A binder for this site on the toxin CcdB has to meet several chemical demands at once. The target offers the edge of a strand with backbone groups to pair, a hydrophobic surface beside it, and charged side chains around the rim. The starting minibinder, 92 residues long, lays its first strand along that edge and its first helix over the neighboring surface. Every structure and every effect on binding described here comes from computation, not measurement.

Target sequence: MAHLDVFRNPDATTASVIPYVVDVQSELLADLPTHVVIPLAYPEAIETPILRLNPKVGVGDTALVVLTQDMASVSNRLLRHPVANLSPQRDEILAALDFLFTGF

Starting binder: SRREEYIEQLRSALLVLHLMLLRVPKEREVLLNLRFIGDDPSVSVPLRIVVAGARVTIAPEITTDDPDLARRVFAEIEAFAARVEAERRRRS

Predicted starting complex, target first:
């Protein structure tokens, strides 16, 4: 399991709107039994995105929006078979986290 | 138990949040929704985090009919806020 790995959303109750999650857990904390992830939602799921808070990313051919303010803690046993890795878009994801906490 | 799994998920998420909160400016309000996903149906806890000077206040919005779980969550979050305050003071 690597930083910024993308998984299918393990929560069936939201999966139709949020197909994927991205693991933002610090590698320093990677051994914890749960990881913090950020939902990657279909653009239709958010009415008024804040561009700096909710950047767009791609998983394969699918365009998605990062719901930075809707973090989830997920049991590691549910994070299996990563389907992508968002390291090429690391700066956008880290900037969204910075914006959430600092406003800048 | 389900309560214990929930508390462990909370503690793990708070460790990650700790790192982020050390970078928050002295006058900031952060609104986030923290969802817990495990073997049970997911649970969401909206959090209002206010940093004012050295003080850190975290107010969870808990809607549950399990008063023991609610008490434990408030205690965990209160202890967490105190730890973040202490670390921020050391770095200031």
């Amino acid at each position: 399991m690597a930083h910024l790995d993308v998984f299918r959303n393990p929560d069936a109750t939201t999966a139709s709107v949020i197909p994927y999650v991205v693991d933002v857990q610090s590698e320093l904390l990677a051994d914890l039994p749960t990881h913090v992830v950020i939902p990657l939602a279909y653009p239709e799921a958010i009415e008024t995105p804040i561009l700096r808070l909710n950047p767009k990313v791609g998983v394969g051919d699918t365009a998605l929006v990062v719901l930075t303010q809707d973090m989830a803690s997920v049991s590691n046993r549910l994070l299996r078979h990563p389907v992508a890795n968002l390291s090429p878009q690391r700066d956008e994801i880290l900037a969204a986290l910075d914006f959430l906490f600092t406003g800048f | 138990s389900r309560r214990e799994e929930y508390i462990e998920q909370l503690r793990s998420a708070l460790l990650v949040l700790h790192l982020m909160l050390l970078r928050v400016p002295k006058e900031r309000e952060v609104l986030l929704n923290l969802r817990f996903i495990g073997d049970d149906p997911s649970v969401s806890v909206p959090l209002r985090i206010v940093v004012a000077g050295a003080r850190v206040t975290i107010a969870p919005e808990i809607t549950t009919d399990d008063p023991d779980l609610a008490r434990r969550v408030f205690a965990e979050i209160e202890a967490f806020a105190a730890r973040v305050e202490a670390e921020r003071r050391r770095r200031s």

Each step mutates the best design so far, called the reference, and is compared with it. Mutations carry forward only when the variant becomes the new reference.

Step 1 is A13Y/P25L. A13, in the binder's helix, only grazes target V36 and S73, while P25, in the loop after the helix, rests on target T102. Predicted affinity falls steeply. Y13 packs against target V36, M71 and S73, but L25 has no lasting contact, and binder N33 loses its backbone pairing with target M71. The ring may be too bulky to let the binder seat properly, though losing the proline could matter as much.

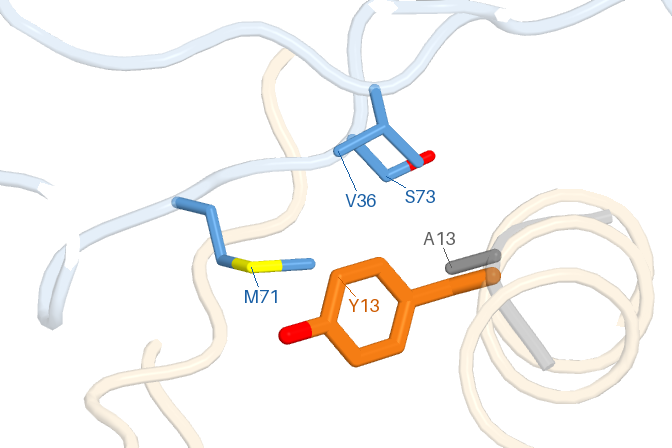
A13Y beside target V36, M71 and S73, with the old side chain in gray, the new one in orange and target residues in blue. Only one of the repeated predictions is pictured each time, with dashes for its possible hydrogen bonds; the text counts only contacts that most of the models share.

Step 2 is Q9Y/L32I. Q9 in the helix lies against target T34 and hydrogen-bonds to the backbone of target S73, and binder L32 in the strand touches target Q69 and F101. The variant ranks worse. Y9 stays on T34 and now bonds to S73 through its own backbone. I32 trades its partners for target L100, and the adjacent binder N33 loses its pairing with target M71. Branching near the backbone may fit this end of the strand poorly, but neither mutation is tested alone.

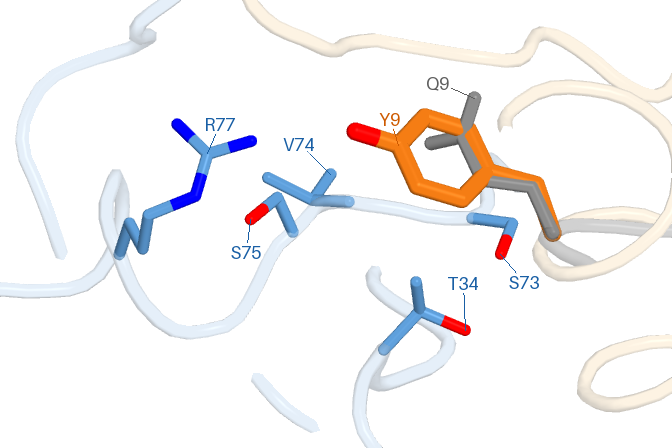
Q9Y with target T34, S73, V74, S75 and R77.

Step 3, Q9L/D39W, replaces the same glutamine along with loop residue D39, which forms a salt bridge with target R77. The result is a predicted loss. L9 still touches target T34, but W39 finds no steady partner, and the strand gives up backbone bonds to target M71 and S75. Removing a charge pair without gaining any packing is a plausible cause.

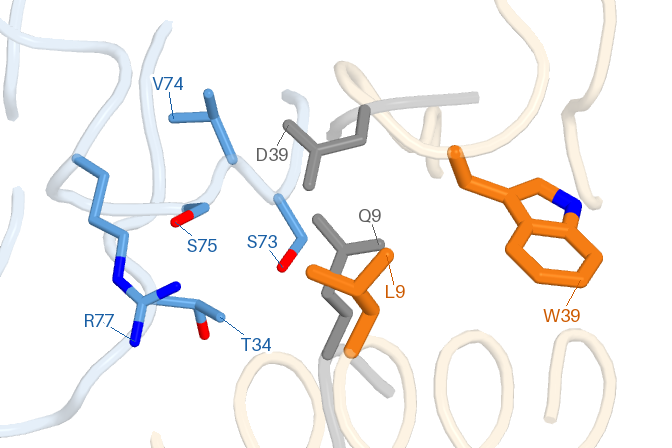
Q9L and D39W with target T34, S73, V74, S75 and R77.

In step 4, L17P/L32E, both binder leucines lie against target F101, and L32 also reaches target Q69. This variant comes out far behind in the prediction. It cannot be placed reliably on the target, so its contacts are unknown. Either mutation could be responsible, since proline disrupts a helix and glutamate brings a charge up to an aromatic surface.

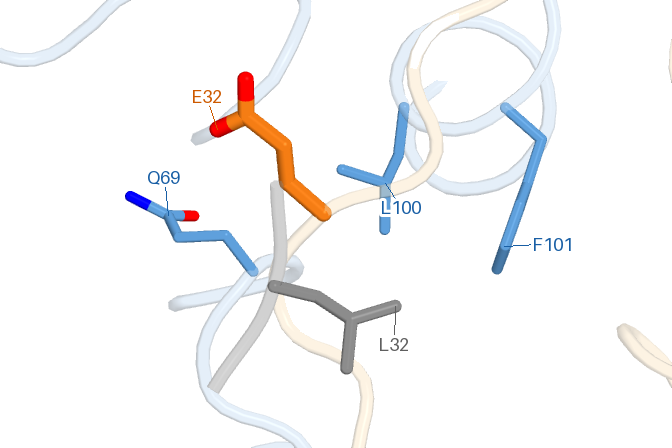
L32E near target Q69, L100 and F101, with the variant laid onto the earlier design's pose.

Step 5 is P25E/I37K. P25 sits on target T102, while I37 packs against target D11, A72 and V74 and pairs its backbone with target S73 and S75. The predicted loss is large. Again the model settles on no trustworthy arrangement. Both mutations put a charge where a nonpolar side chain was packed, which probably costs more in desolvation than it returns.

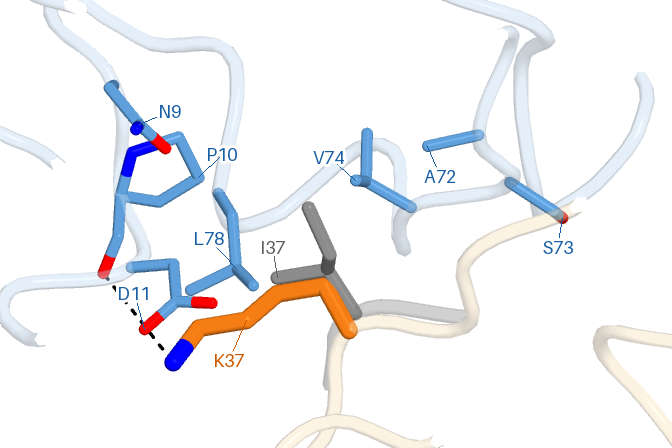
I37K among target P10, D11, A72, S73, V74 and L78.

Step 6, P25I/L32V, changes the binder's contact with target T102 and its contact with target Q69 and F101. The design is predicted to bind much worse. I25 holds no steady contact, and V32 shifts to target M71 and L100. Binder N33 gains a hydrogen bond to target D70 but loses its backbone pairing with M71. Hydrophobicity alone seems insufficient: proline's rigidity, leucine's reach, or both may be needed.

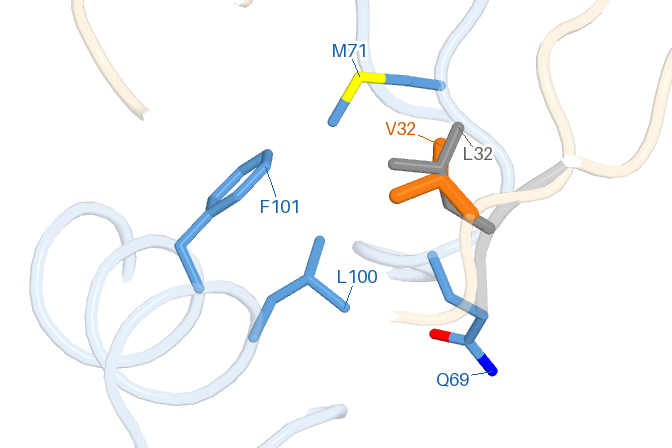
Binder L32V with target Q69, M71, L100 and F101.

Step 7 is Q9E/L34M. Q9 contacts target T34 and the backbone of target S73, and L34, midway along the strand, covers target M71 and A72. Predicted affinity rises sharply, and the variant becomes the reference. E9 keeps T34 and adds packing and a hydrogen bond with target S75. M34 retains the leucine's partners and extends to S73, although binder L17 and L21 come away from target F101. A carboxylate suits a serine hydroxyl, and flexible methionine may follow the strand surface more closely, but their contributions cannot be separated.

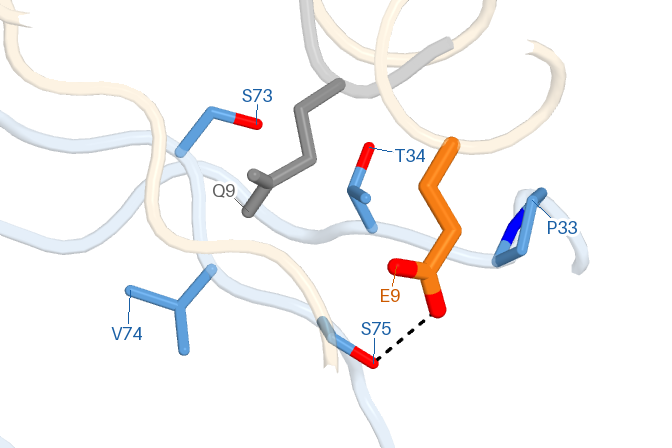
Q9E with target P33, T34, S73, V74 and S75.

Step 8, E8R, reverses the charge of a helix residue that has no steady contact with the target. The prediction hardly moves, and the reference stands. R8 only brushes target P33, so this position probably lies too far out for its charge to count.

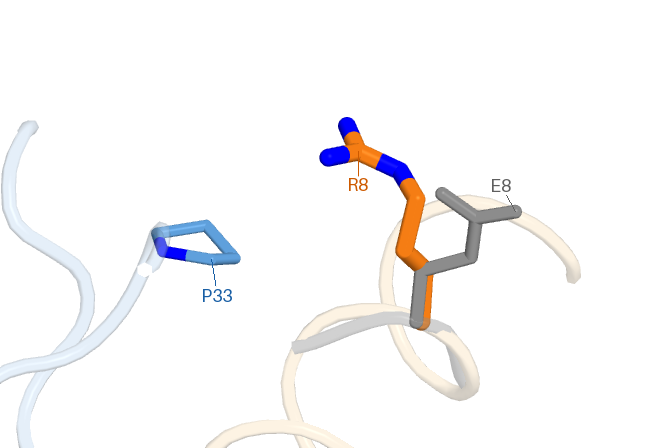
E8R next to target P33.

Step 9 is M20V/V24I. M20 reaches from the helix to target M71 and F101, and binder V24, in the following loop, also touches F101. The pair ranks far worse. Both new residues still meet F101, while V20 falls short of M71. That small change in contacts need not be the cause: valine is a poor helix former, and the larger isoleucine may crowd the loop.

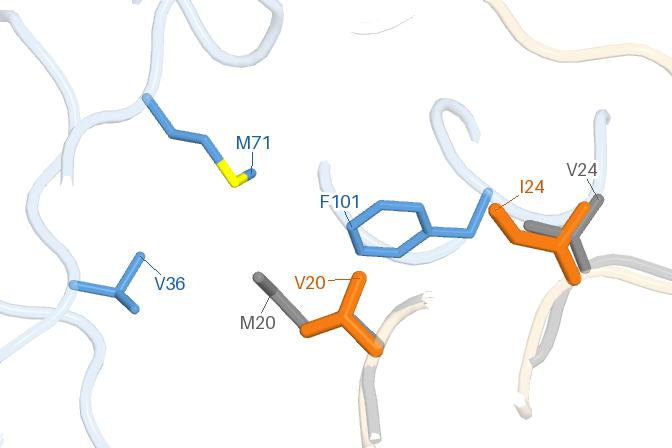
Binder M20V and V24I with target V36, M71 and F101.

Step 10, G38S, alters a loop glycine just past the strand that skims target S75 and L78. Predicted affinity is essentially unchanged, so the mutation is dropped. S38 stays just as loosely engaged. Elsewhere, binder N33 gains hydrogen bonds with target D70 and M71 while binder D39 stops packing against target R77, shifts that may offset each other.

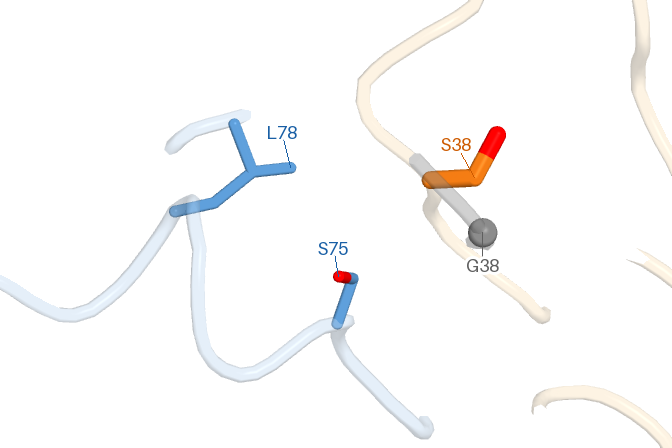
G38S beside target S75 and L78.

Step 11 is M20L/V30T. M20 lies on target M71 and F101, and V30, early in the strand, makes only glancing contact with target L100 and F101. The variant ranks level with the reference and is not kept. L20 touches only F101, which suggests that reaching M71 is dispensable. T30 has no lasting contact, and binder R28 loses its hydrogen bonds to the target backbone at F99, L100 and F101. New packing of binder L32 against target L100 and F101 may compensate.

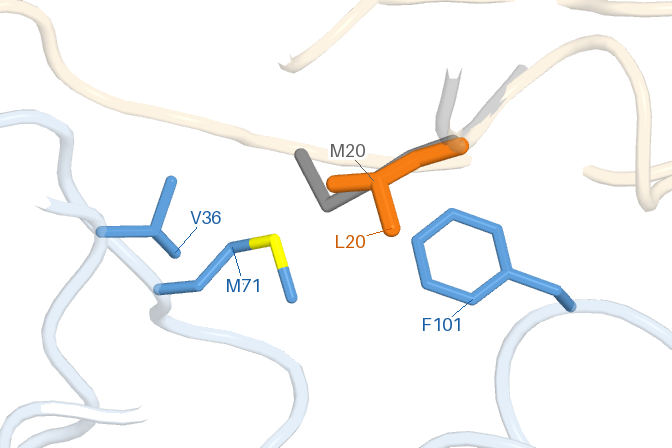
M20L with target V36, M71 and F101.

Step 12, V16Y/R23Q, changes two helix residues: V16, which rests on target V36, and R23, which forms a salt bridge with target D98. Predicted affinity falls a long way. Y16 spreads over target Q25, S26, L29 and V36 and hydrogen-bonds to the S26 backbone, whereas Q23 merely grazes target T102. The lost salt bridge may outweigh the added contacts, or the tyrosine may itself be too large for the space.

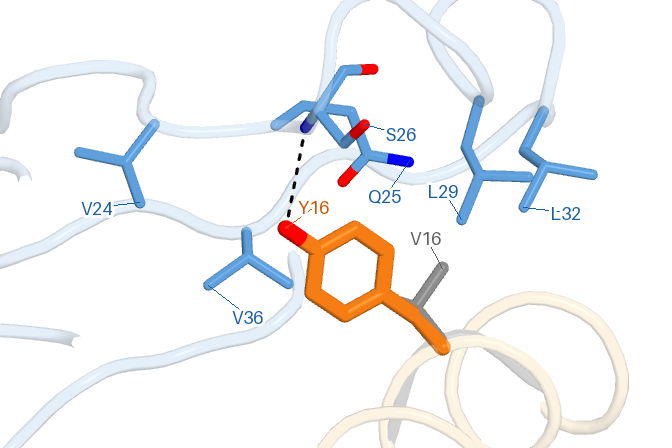
V16Y among target V24, Q25, S26, L29, L32 and V36.

Step 13, A13G, removes the methyl group from a helix residue whose backbone hydrogen-bonds to target T34. It comes out ahead in the prediction and joins the reference. G13 keeps that bond. Binder V30 and L32 gain packing with target L100 and F101 respectively, and binder N33 bonds to target D70, though binder M34 and D39 lose some contact. Glycine usually destabilizes a helix, so the likely benefit is that the binder can settle more closely. That would also fit the result with tyrosine in step 1.

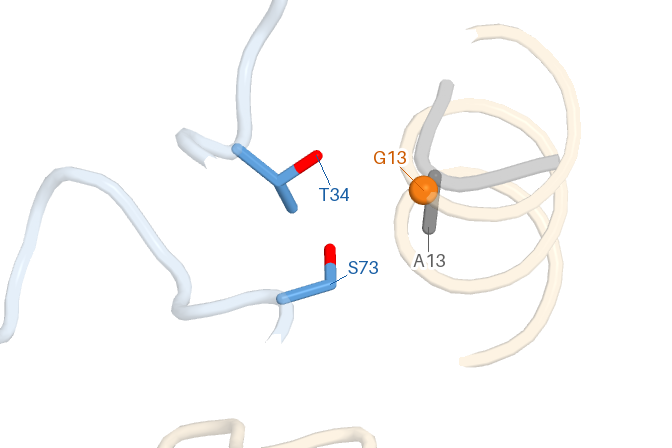
A13G with target T34 and S73.

Step 14 is E5W/M20N. In the current reference, helix residue E5 forms a salt bridge with target R77, and M20 touches target V36, M71 and F101. A large predicted loss follows. Neither W5 nor N20 holds a steady contact, and binder L15 comes off target L32. A short polar amide is probably a poor match for this hydrophobic patch, although the missing salt bridge may share the blame.

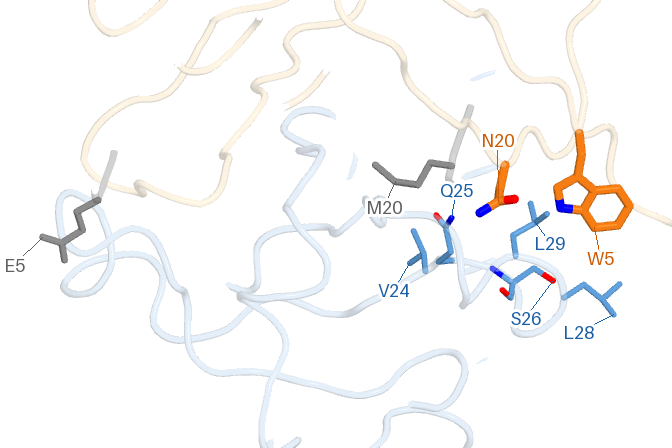
M20N and E5W, with the old binder laid onto the new pose and target V24, Q25, S26, L28 and L29 drawn.

Step 15 is G38F/P46Y. G38 lies at the fringe of target S75 and L78, and P46, in the binder's second strand, has no steady target contact. The variant is predicted to bind better and becomes the reference. F38 still only skims those residues, and Y46 gains no partner. Binder D39 packs against target R77 again, while binder G13 loses its bond to target T34. These contacts do not explain the gain, which might instead come from the shape of the binder's own loop or sheet.

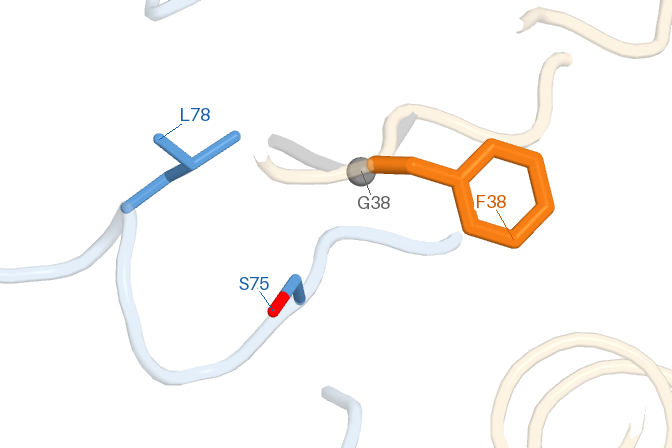
G38F beside target S75 and L78.

Step 16, R3S/M20H, pairs a helix position that has no lasting target contact with the methionine on target V36, M71 and F101. The prediction shows no real difference, and the reference is retained. H20 touches only F101, while binder L21 and R23 pick up packing with target F101 and T102 respectively. The histidine ring apparently offers enough surface to stand in for methionine, perhaps helped by these neighbors.

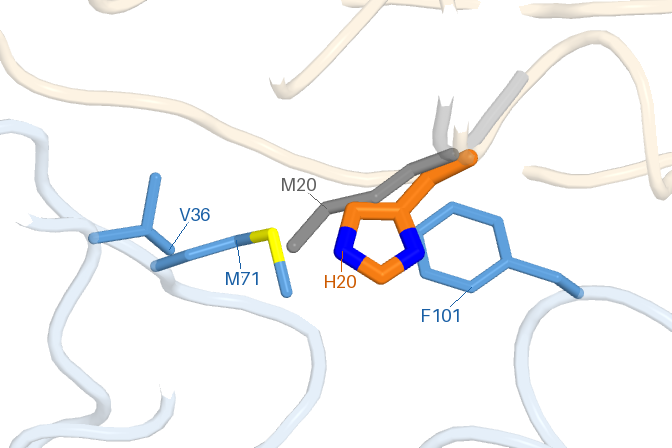
M20H with target V36, M71 and F101.

Step 17, L31V, shortens a strand residue that just brushes target Q69 and L100. The variant ranks about the same and is not carried forward. V31 is equally peripheral, which suggests that this side chain contributes little to the interface.

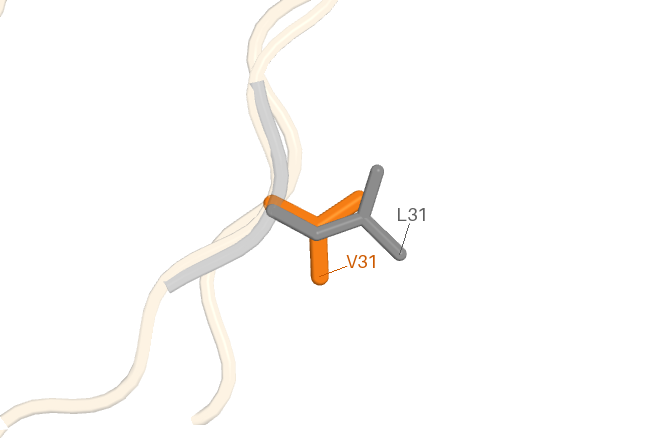
L31V, with no target residue close enough to be drawn.

The best design overall is the one from step 15, which carries Q9E/A13G/L34M/G38F/P46Y. It is predicted to bind far better than the starting design, and its interface is modelled with confidence.

Final binder: SRREEYIEELRSGLLVLHLMLLRVPKEREVLLNMRFIFDDPSVSVYLRIVVAGARVTIAPEITTDDPDLARRVFAEIEAFAARVEAERRRRS

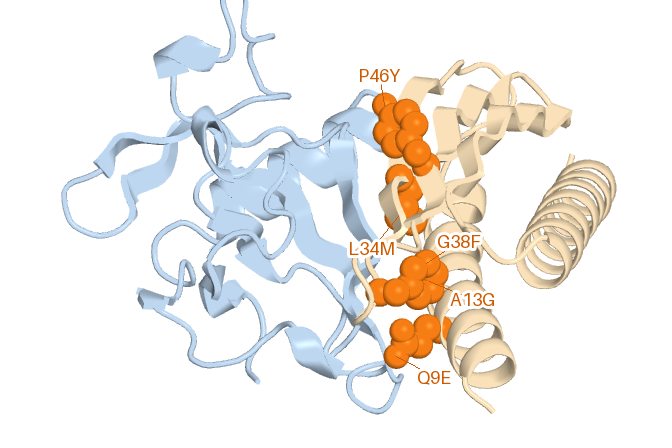
The whole final complex, with the target in pale blue, the binder in pale orange and the side chains that differ from the start as orange spheres.

The predictions favor a binder whose strand pairs with the target from Q69 to S75 through the backbones of binder N33, R35 and I37. Nonpolar side chains support that pairing: leucine at binder position 32 against target Q69 and F101, methionine at 34 over target V36, M71 and A72, and isoleucine at 37 on target V74. On the binder's helix, they favor glutamate at 9 for target S75 (a gain seen only together with M34), glycine at 13 and a compact valine at 16. Position 20 appears to need a medium-sized side chain against target F101, with methionine, leucine and histidine all tolerated. At the rim, the best design keeps binder R23 paired with target D98, P25 on target T102, R28 bonded to the target's C-terminal backbone and D39 beside target R77. Binder F38 and Y46 help as a pair for unclear reasons, and positions 3, 8 and 31 tolerate the changes tried.

What to avoid is less certain, because every predicted loss comes from a double mutation. With that caution, the predictions argue against large rings at binder positions 13 and 16, tyrosine or leucine at 9, proline at 17, valine or asparagine at 20, and charges at 32 or 37. They also disfavor every tested replacement of binder P25 or L32, and every variant that mutates away a salt bridge to target R77 or D98.